Student: The target is universal stress protein F from Oceanospirillaceae: MYNKILVALDLQDTPGCEATLQSLNAYITPDMEVELLSVLPGIQMPLVASYLPENIMQEALDSMRAELTQLAAANLPKELEVSIWVTAGKAPKRIVARARDIDADLILIRAMKHGRMEKMMMGSVTAKVVQAADCSVLVAR

The starting binder is: MKKYEVGGLKIYKYKLKDENGKPYSRIVIEVYKNGKVQVILEYRDDDDEDDPNDTIKIYDKDGNLLKDDPLDSDFISFVFFLTRK

The two are predicted to dock like this:
Amino acid sequence: MYNKILVALDLQDTPGCEATLQSLNAYITPDMEVELLSVLPGIQMPLVASYLPENIMQEALDSMRAELTQLAAANLPKELEVSIWVTAGKAPKRIVARARDIDADLILIRAMKHGRMEKMMMGSVTAKVVQAADCSVLVAR
Amino acid sequence: MKKYEVGGLKIYKYKLKDENGKPYSRIVIEVYKNGKVQVILEYRDDDDEDDPNDTIKIYDKDGNLLKDDPLDSDFISFVFFLTRK
């Protein structure tokens, strides 16, 4: 039985986020703690980054937090203890690090099989999380 | 053409076809400071292919090319993220 679940969501795929949260309902009890996590890609282009508005990263993170809050309200029971965590960086590292920080029992993550994001990830955030995690990982399809 | 405004950016996405009729996207980003355009960023997104020769062009406010840098996939993802709605 799982007590603390970290759910890694890709906000570029809203239908996938909703499907992931709906599948979580099969495993939820009222006493569980759930954290929704999303990772903003970091910018590795110093010259381009120097032209961007100073607060664009924080504005993006704030927007992500608001979107995760709405997804939780729409898809998870009202009584459930849900927290939101957004950060920037490399998704596999951020997911594994956060799971350790909150002492998560389970990481829930959705597999991506098609599209250009799958090619750019090279067998992907999911595979790296499974290899590095200290807790159980559930890969939703 | 789709237009997005996020912070000090105006982002334009054009759906175009090349000379062989193949679809691609042209992404134009105007960077504003104090209500005025400072630079313009432009790159091509060829759907589902990562070409290591892909670049991003940086222009000044007058349209002069300042720099032609390699395009990073994290930047493409960042722009998709800003424009995901």

Tutor: Every structure and effect on binding here is computed rather than measured.

Student: How does the variant with tryptophan in place of the binder's Ile58 stack up against the starting sequence?

Tutor: Behind it in predicted binding. Ile58, on the fifth strand, rests against the target's Tyr51, whereas tryptophan meets the target's Val48. The binder's Val39 also loses touch with that tyrosine, so the bulky ring may disturb how the sheet sits against it.

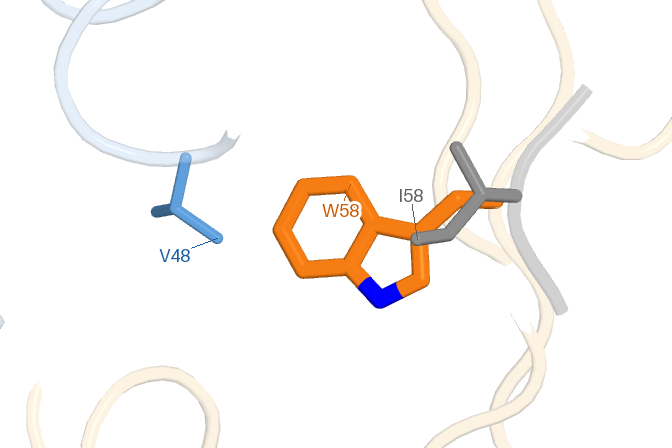
Tryptophan (orange) in place of the binder's Ile58 (gray), with the target's Val48 (blue). Dashes in these pictures mark polar contacts in a single prediction; the discussion ignores those that don't recur across predictions.

Student: Is the variant with valine in place of the binder's Asp50 and leucine in place of Asp72 worse at binding?

Tutor: Yes, it is predicted to be worse. In these loops, valine gains contact with the target's Met120, and leucine lies against its Met45 as aspartate does. Elsewhere, the binder's Leu9 and Ile58 separate from the target's Pro53 and Tyr51, respectively. Those losses may matter, but neither edit can be singled out.

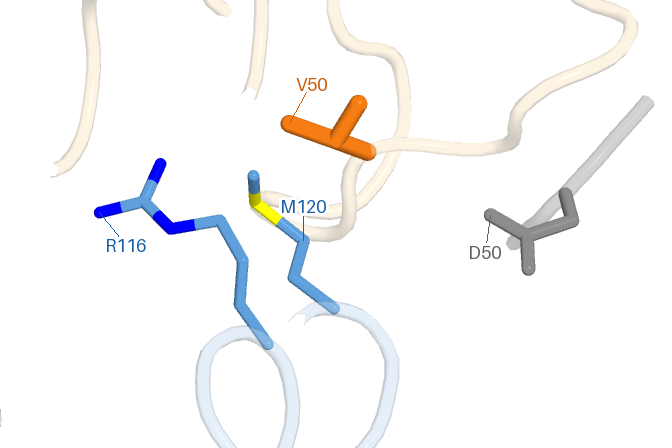
Valine in place of the binder's Asp50, with the target's Arg116 and Met120.

Student: How does asparagine in place of the binder's Phe80 look for binding?

Tutor: Promising: predicted binding improves, and this becomes the parent sequence for the next edits. Phe80, on the helix, only grazes the target's Gln12 and Arg116, and asparagine only grazes that glutamine. The binder's Phe75 gains contact with the target's Leu52. A small polar residue may suit a position so little buried by the target, though its own contacts do not explain the gain.

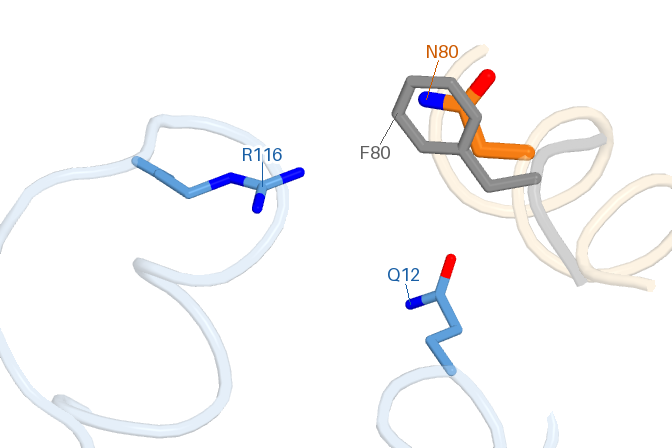
Asparagine in place of the binder's Phe80, with the target's Gln12 and Arg116.

Student: How would you characterise the impact on the bound state of phenylalanine in place of the binder's Ser77 and lysine in place of Arg84?

Tutor: The modelled bound state is destabilised. Phenylalanine keeps serine's contact with the target's Pro41 and adds its Gln12 and Leu40. Lysine, in the loop after the helix, preserves the salt bridge to the target's Glu67 but lacks arginine's packing against its Leu11 and Gln12. Charge alone may be insufficient there, although either edit could be responsible.

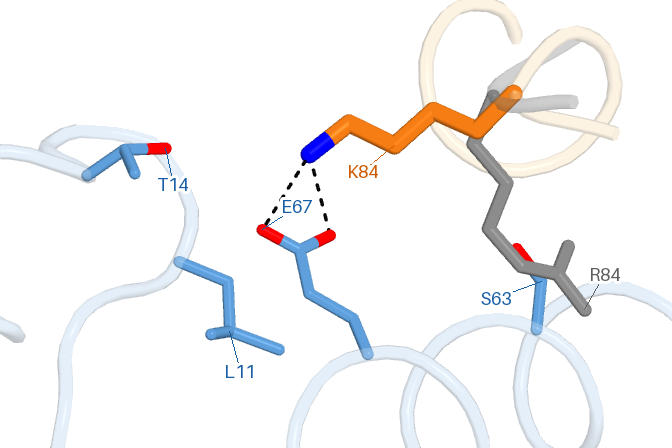
Lysine in place of the binder's Arg84, with the target's Leu11, Thr14, Ser63 and Glu67.

Student: Can you tell me whether asparagine in place of the binder's Ile56 damages the interface?

Tutor: Yes, binding is expected to suffer. This fifth-strand isoleucine lies against the target's Val48, while asparagine meets the target's Met45 instead. The binder's Val31 and Val39 also lose the target's Pro53 and Tyr51, respectively. A polar amide probably suits this hydrophobic patch poorly.

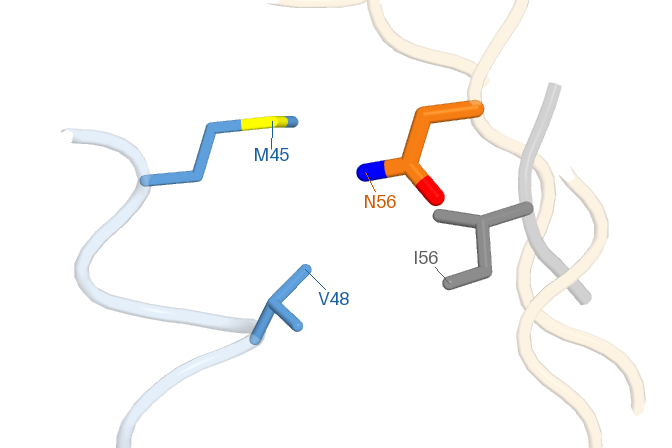
Asparagine in place of the binder's Ile56, with the target's Met45 and Val48.

Student: How would tyrosine in place of the binder's Val39 and valine in place of Arg84 change engagement with the target?

Tutor: They weaken predicted engagement. Tyrosine, on the fourth strand, retains contact with the target's Tyr51. Valine at 84 is short and uncharged, so it forfeits the salt bridge to the target's Glu67 and scarcely reaches its Leu11. That is a plausible cost, but the tyrosine may contribute too.

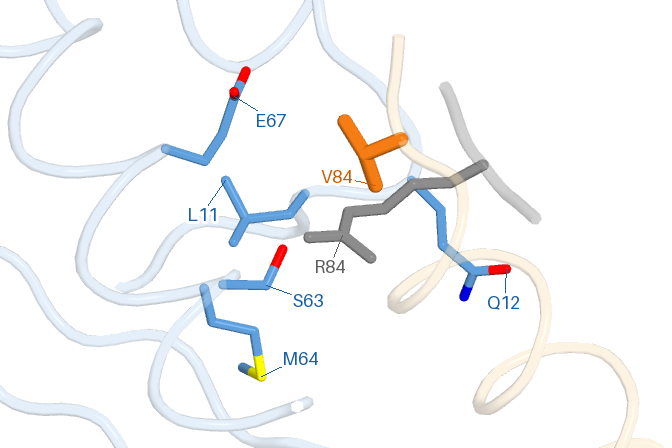
Valine in place of the binder's Arg84, with target residues including Leu11, Gln12 and Glu67.

Student: How does isoleucine in place of the binder's Val39 compare with the parent sequence?

Tutor: It falls behind in predicted binding. Both side chains touch the target's Tyr51, but the binder's Ile58 now loses that tyrosine, and its Val31 loses the target's Pro53. Even one extra carbon seems to unsettle the neighbouring packing.

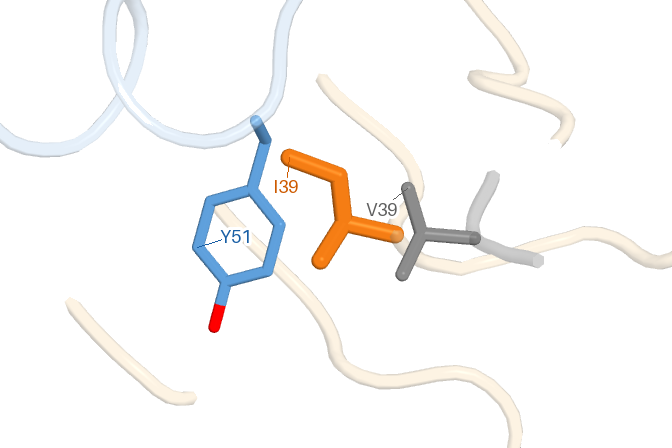
Isoleucine in place of the binder's Val39, with the target's Tyr51.

Student: Is the variant with asparagine in place of the binder's Phe81 worse at binding?

Tutor: No, it is predicted to be about equivalent, and the parent sequence stays. Phe81 projects from the helix against the target's Gln12, Leu40, Pro41 and Met64. Asparagine still touches the leucine and methionine, and forms hydrogen bonds to the target's Gln12 and the backbone of its Ser63. These may offset the missing ring.

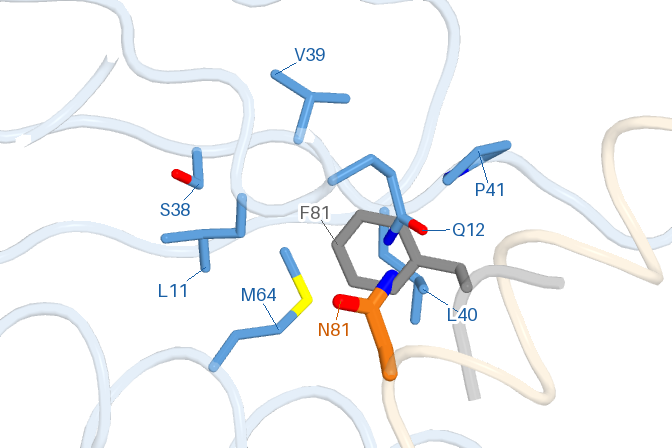
Asparagine in place of the binder's Phe81, with target residues including Gln12, Leu40, Pro41 and Met64.

Student: How do isoleucine in place of the binder's Asp72 and asparagine in place of Arg84 look for binding?

Tutor: Poor; predicted binding deteriorates. Isoleucine settles against the target's Gln44 and Met45, which aspartate only brushes in this parent sequence. Asparagine exchanges the salt bridge to the target's Glu67 for a hydrogen bond and loses the packing against its Leu11 and Gln12. Losing arginine may outweigh the added contact, though the edits are not separated.

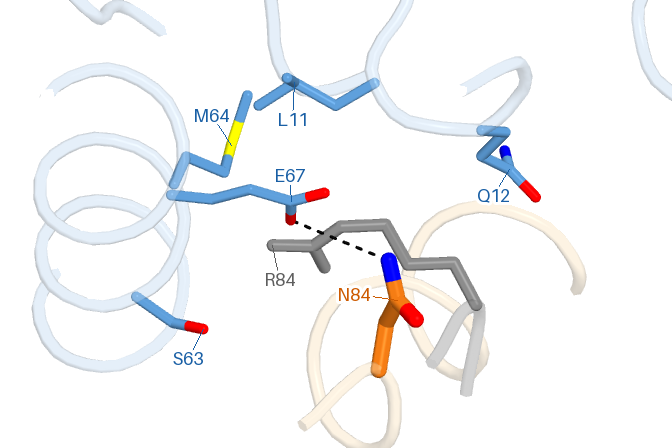
Asparagine in place of the binder's Arg84, with target residues including Leu11, Gln12 and Glu67.

Student: What happens to the bound state with lysine in place of the binder's Asp72 and aspartate in place of Ser77?

Tutor: It is predicted to be stabilised, and both edits join the parent sequence. Lysine's long side chain lies against the target's Gln44 and Met45, which Asp72 hardly reaches. Aspartate at 77 keeps serine's contact with the target's Pro41, and the binder's Asp74 now meets the target's Gln44. Fuller coverage of this target loop may explain the gain, but the credit belongs to the pair.

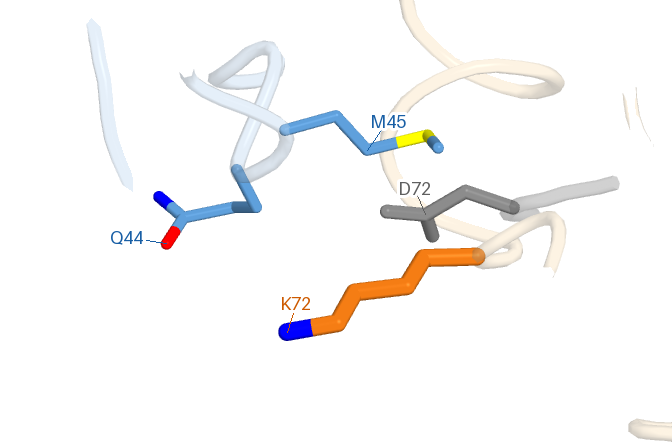
Lysine in place of the binder's Asp72, with the target's Gln44 and Met45.

Student: Does tyrosine in place of the binder's Phe81 damage the interface?

Tutor: No, binding is expected to hold. Tyrosine keeps phenylalanine's contacts, adds packing against the target's Leu11, and forms hydrogen bonds to that residue's backbone and the target's Ser38. These may only repay the cost of taking a hydroxyl out of water. The edit is not kept.

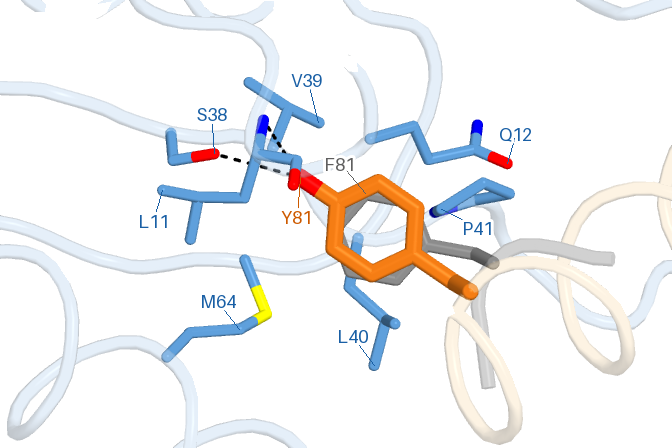
Tyrosine in place of the binder's Phe81, with target residues including Leu11, Ser38, Leu40 and Met64.

Student: How would tryptophan in place of the binder's Phe81 change engagement?

Tutor: It leaves predicted engagement about the same. The larger ring retains the target's Gln12, Leu40, Pro41 and Met64 and extends to its Ala60. The site appears to accommodate extra bulk without rewarding it, so phenylalanine stays.

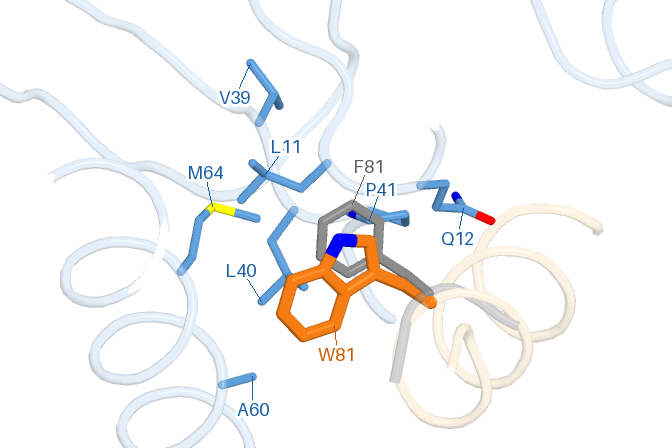
Tryptophan in place of the binder's Phe81, with target residues including Gln12, Leu40, Ala60 and Met64.

Student: How does phenylalanine in place of the binder's Gly7 stack up against the parent sequence?

Tutor: Ahead of it in predicted binding, so the edit is carried forward. This loop glycine has no side chain and only skims the target's Ile56 and Glu59. Phenylalanine rests on both and on Ala60 of the same target helix, probably burying surface that glycine leaves open. The binder's Ile58 also gains contact with the target's Val48.

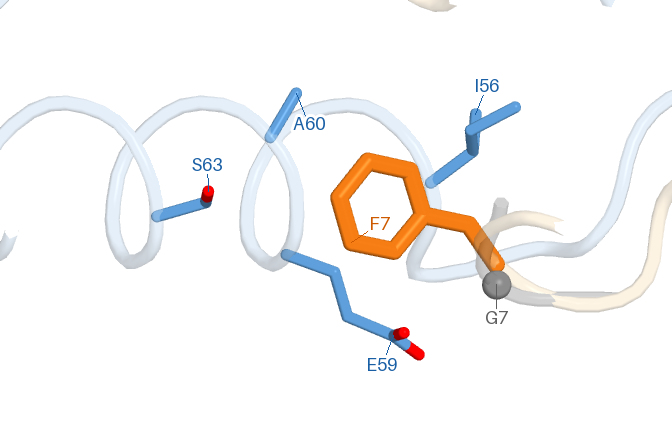
Phenylalanine in place of the binder's Gly7, with the target's Ile56, Glu59, Ala60 and Ser63.

Student: Is binding worse with glutamine in place of the binder's Asp74 and aspartate in place of Arg84?

Tutor: Yes, the prediction is worse. Glutamine, on the helix, still touches the target's Gln44 but loses the salt bridge to its Lys90. Aspartate at 84 makes no lasting target contact, giving up arginine's packing and salt bridge. Its negative charge may also be unwelcome near the target's Glu67. This variant alone cannot apportion the loss.

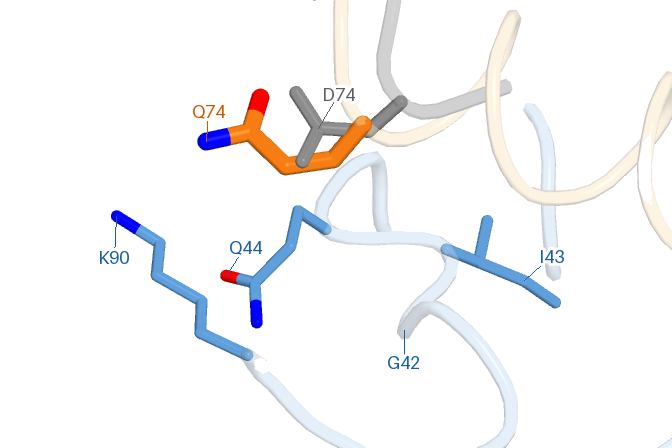
Glutamine in place of the binder's Asp74, with the target's Gly42, Ile43, Gln44 and Lys90.

Student: How does alanine in place of the binder's Val31 look for binding?

Tutor: Very poor; predicted binding deteriorates sharply. Valine, on the third strand, fits against the target's Leu52 and Pro53, while alanine merely brushes the target's Tyr51 and Leu52. The binder's Val39 also loses that tyrosine. Removing two methyl groups probably leaves a gap in an important hydrophobic contact.

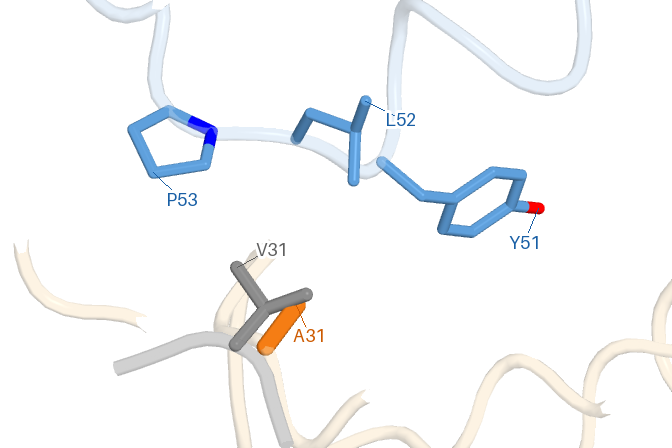
Alanine in place of the binder's Val31, with the target's Tyr51, Leu52 and Pro53.

Student: How would you characterise the impact of glutamine in place of the binder's Phe78?

Tutor: The modelled bound state is greatly destabilised. Phe78 reaches from the helix into a hydrophobic cluster formed by the target's Leu40, Ile43, Ile56 and Met57. Of these, glutamine retains only Ile43. It adds a hydrogen bond to the backbone of the target's Pro41, apparently far too little to replace the ring's packing.

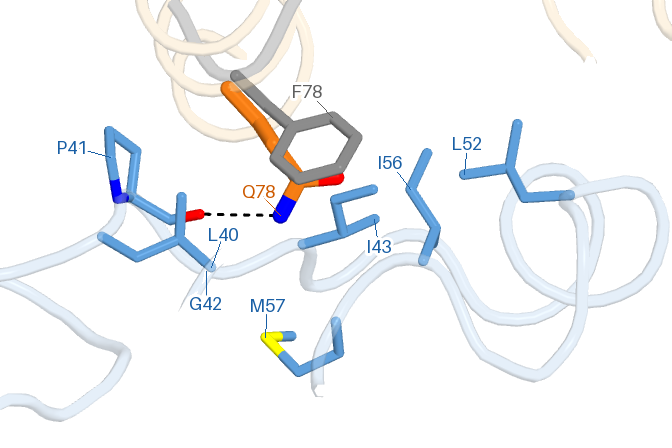
Glutamine in place of the binder's Phe78, with target residues including Leu40, Pro41, Ile43, Ile56 and Met57.

Student: Does glutamine in place of the binder's Asp74 damage the interface on its own?

Tutor: No, binding is expected to hold, though the edit is not kept. Contact with the target's Gln44 persists, and the lost salt bridge to its Lys90 seems dispensable. This points to aspartate in place of the binder's Arg84 as the main cost when the two edits come together.

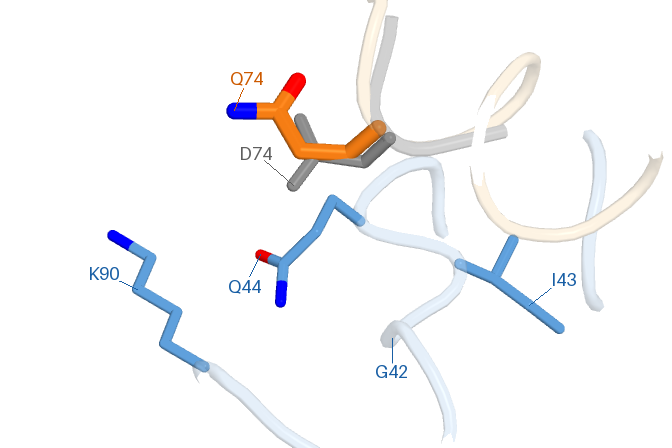
Glutamine in place of the binder's Asp74 as a single edit, with the target's Gly42, Ile43, Gln44 and Lys90.

Student: How would methionine in place of the binder's Leu41 change engagement?

Tutor: Predicted engagement is essentially unchanged, and leucine stays. From the fourth strand, leucine hardly reaches the target's Val48 and Leu52, whereas methionine lies against both and the target's Tyr51. The added contacts bring no clear gain, perhaps because holding a flexible side chain still has its own cost.

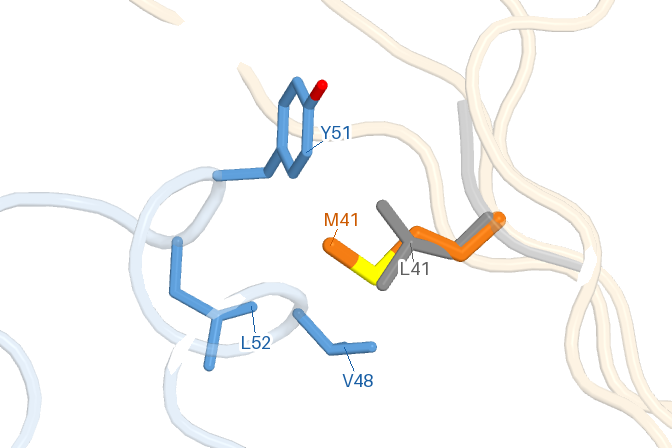
Methionine in place of the binder's Leu41, with the target's Val48, Tyr51 and Leu52.

Student: With Phe7 now in the binder, how does tyrosine in place of its Phe81 compare with the parent sequence?

Tutor: Roughly level in predicted binding, so it is not adopted. Tyrosine keeps the target's Leu40, Pro41 and Met64 but loses its Leu11 and Gln12, and the earlier hydrogen bonds are absent. The position again seems tolerant of different contacts.

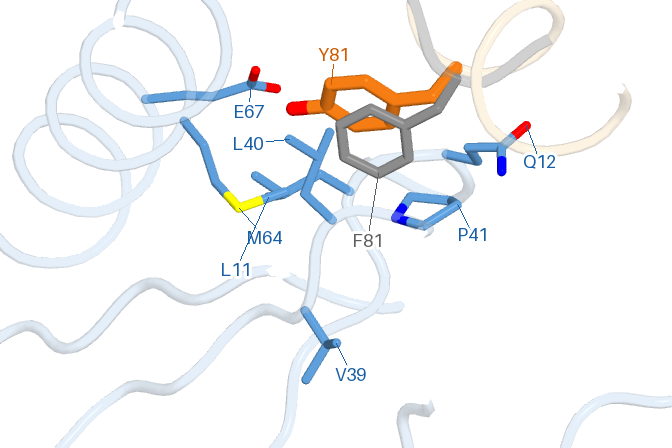
Tyrosine in place of the binder's Phe81, with target residues including Leu11, Gln12, Leu40, Pro41 and Met64.

Student: Which variant is best overall?

Tutor: The binder with phenylalanine in place of Gly7, lysine in place of Asp72, aspartate in place of Ser77 and asparagine in place of Phe80. Its predicted binding is far better than the starting sequence's, and its interface is modelled with confidence.

Its sequence is: MKKYEVFGLKIYKYKLKDENGKPYSRIVIEVYKNGKVQVILEYRDDDDEDDPNDTIKIYDKDGNLLKDDPLKSDFIDFVNFLTRK

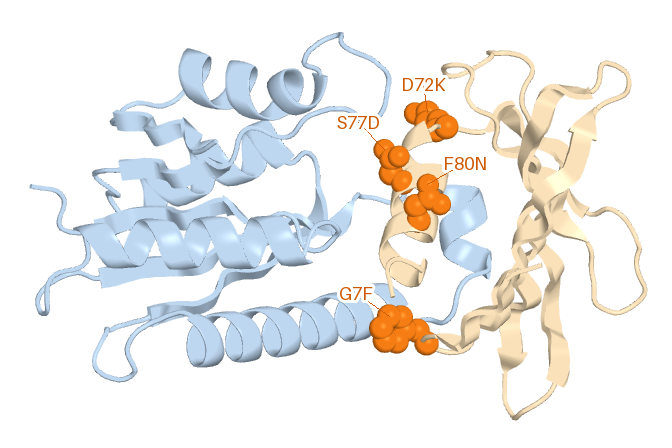
The whole final complex, with the target pale blue, the binder pale orange and side chains that differ from the start as orange spheres.

Student: What does this target want from a binder?

Tutor: The predictions favour well-fitted hydrophobic contact above all. The largest losses come from replacing the binder's Phe78, which sits among the target's Leu40, Ile43, Ile56 and Met57, with a polar amide, and from shrinking the binder's Val31 beside the target's Leu52 and Pro53. Around the target's Val48 and Tyr51, they favour the binder's branched, nonpolar Val39, Ile56 and Ile58, and disfavour extra bulk at 39 or 58 and asparagine at 56.

They also favour an aromatic ring at binder position 7 against the target's helix, and arginine at binder position 84, where it combines packing with a salt bridge to the target's Glu67. Every variant lacking that arginine fares worse, although each carries a second edit. The binder's Lys72 and Asp77 are favoured as a pair, and its position 80 does better with a small polar side chain than with phenylalanine.

Binder positions 41, 74 and 81 tolerate the alternatives tried without gaining from them. Extra contacts or hydrogen bonds alone do not ensure better predicted binding, so the favoured approach is to preserve the hydrophobic fit and the arginine while covering adjacent target surface.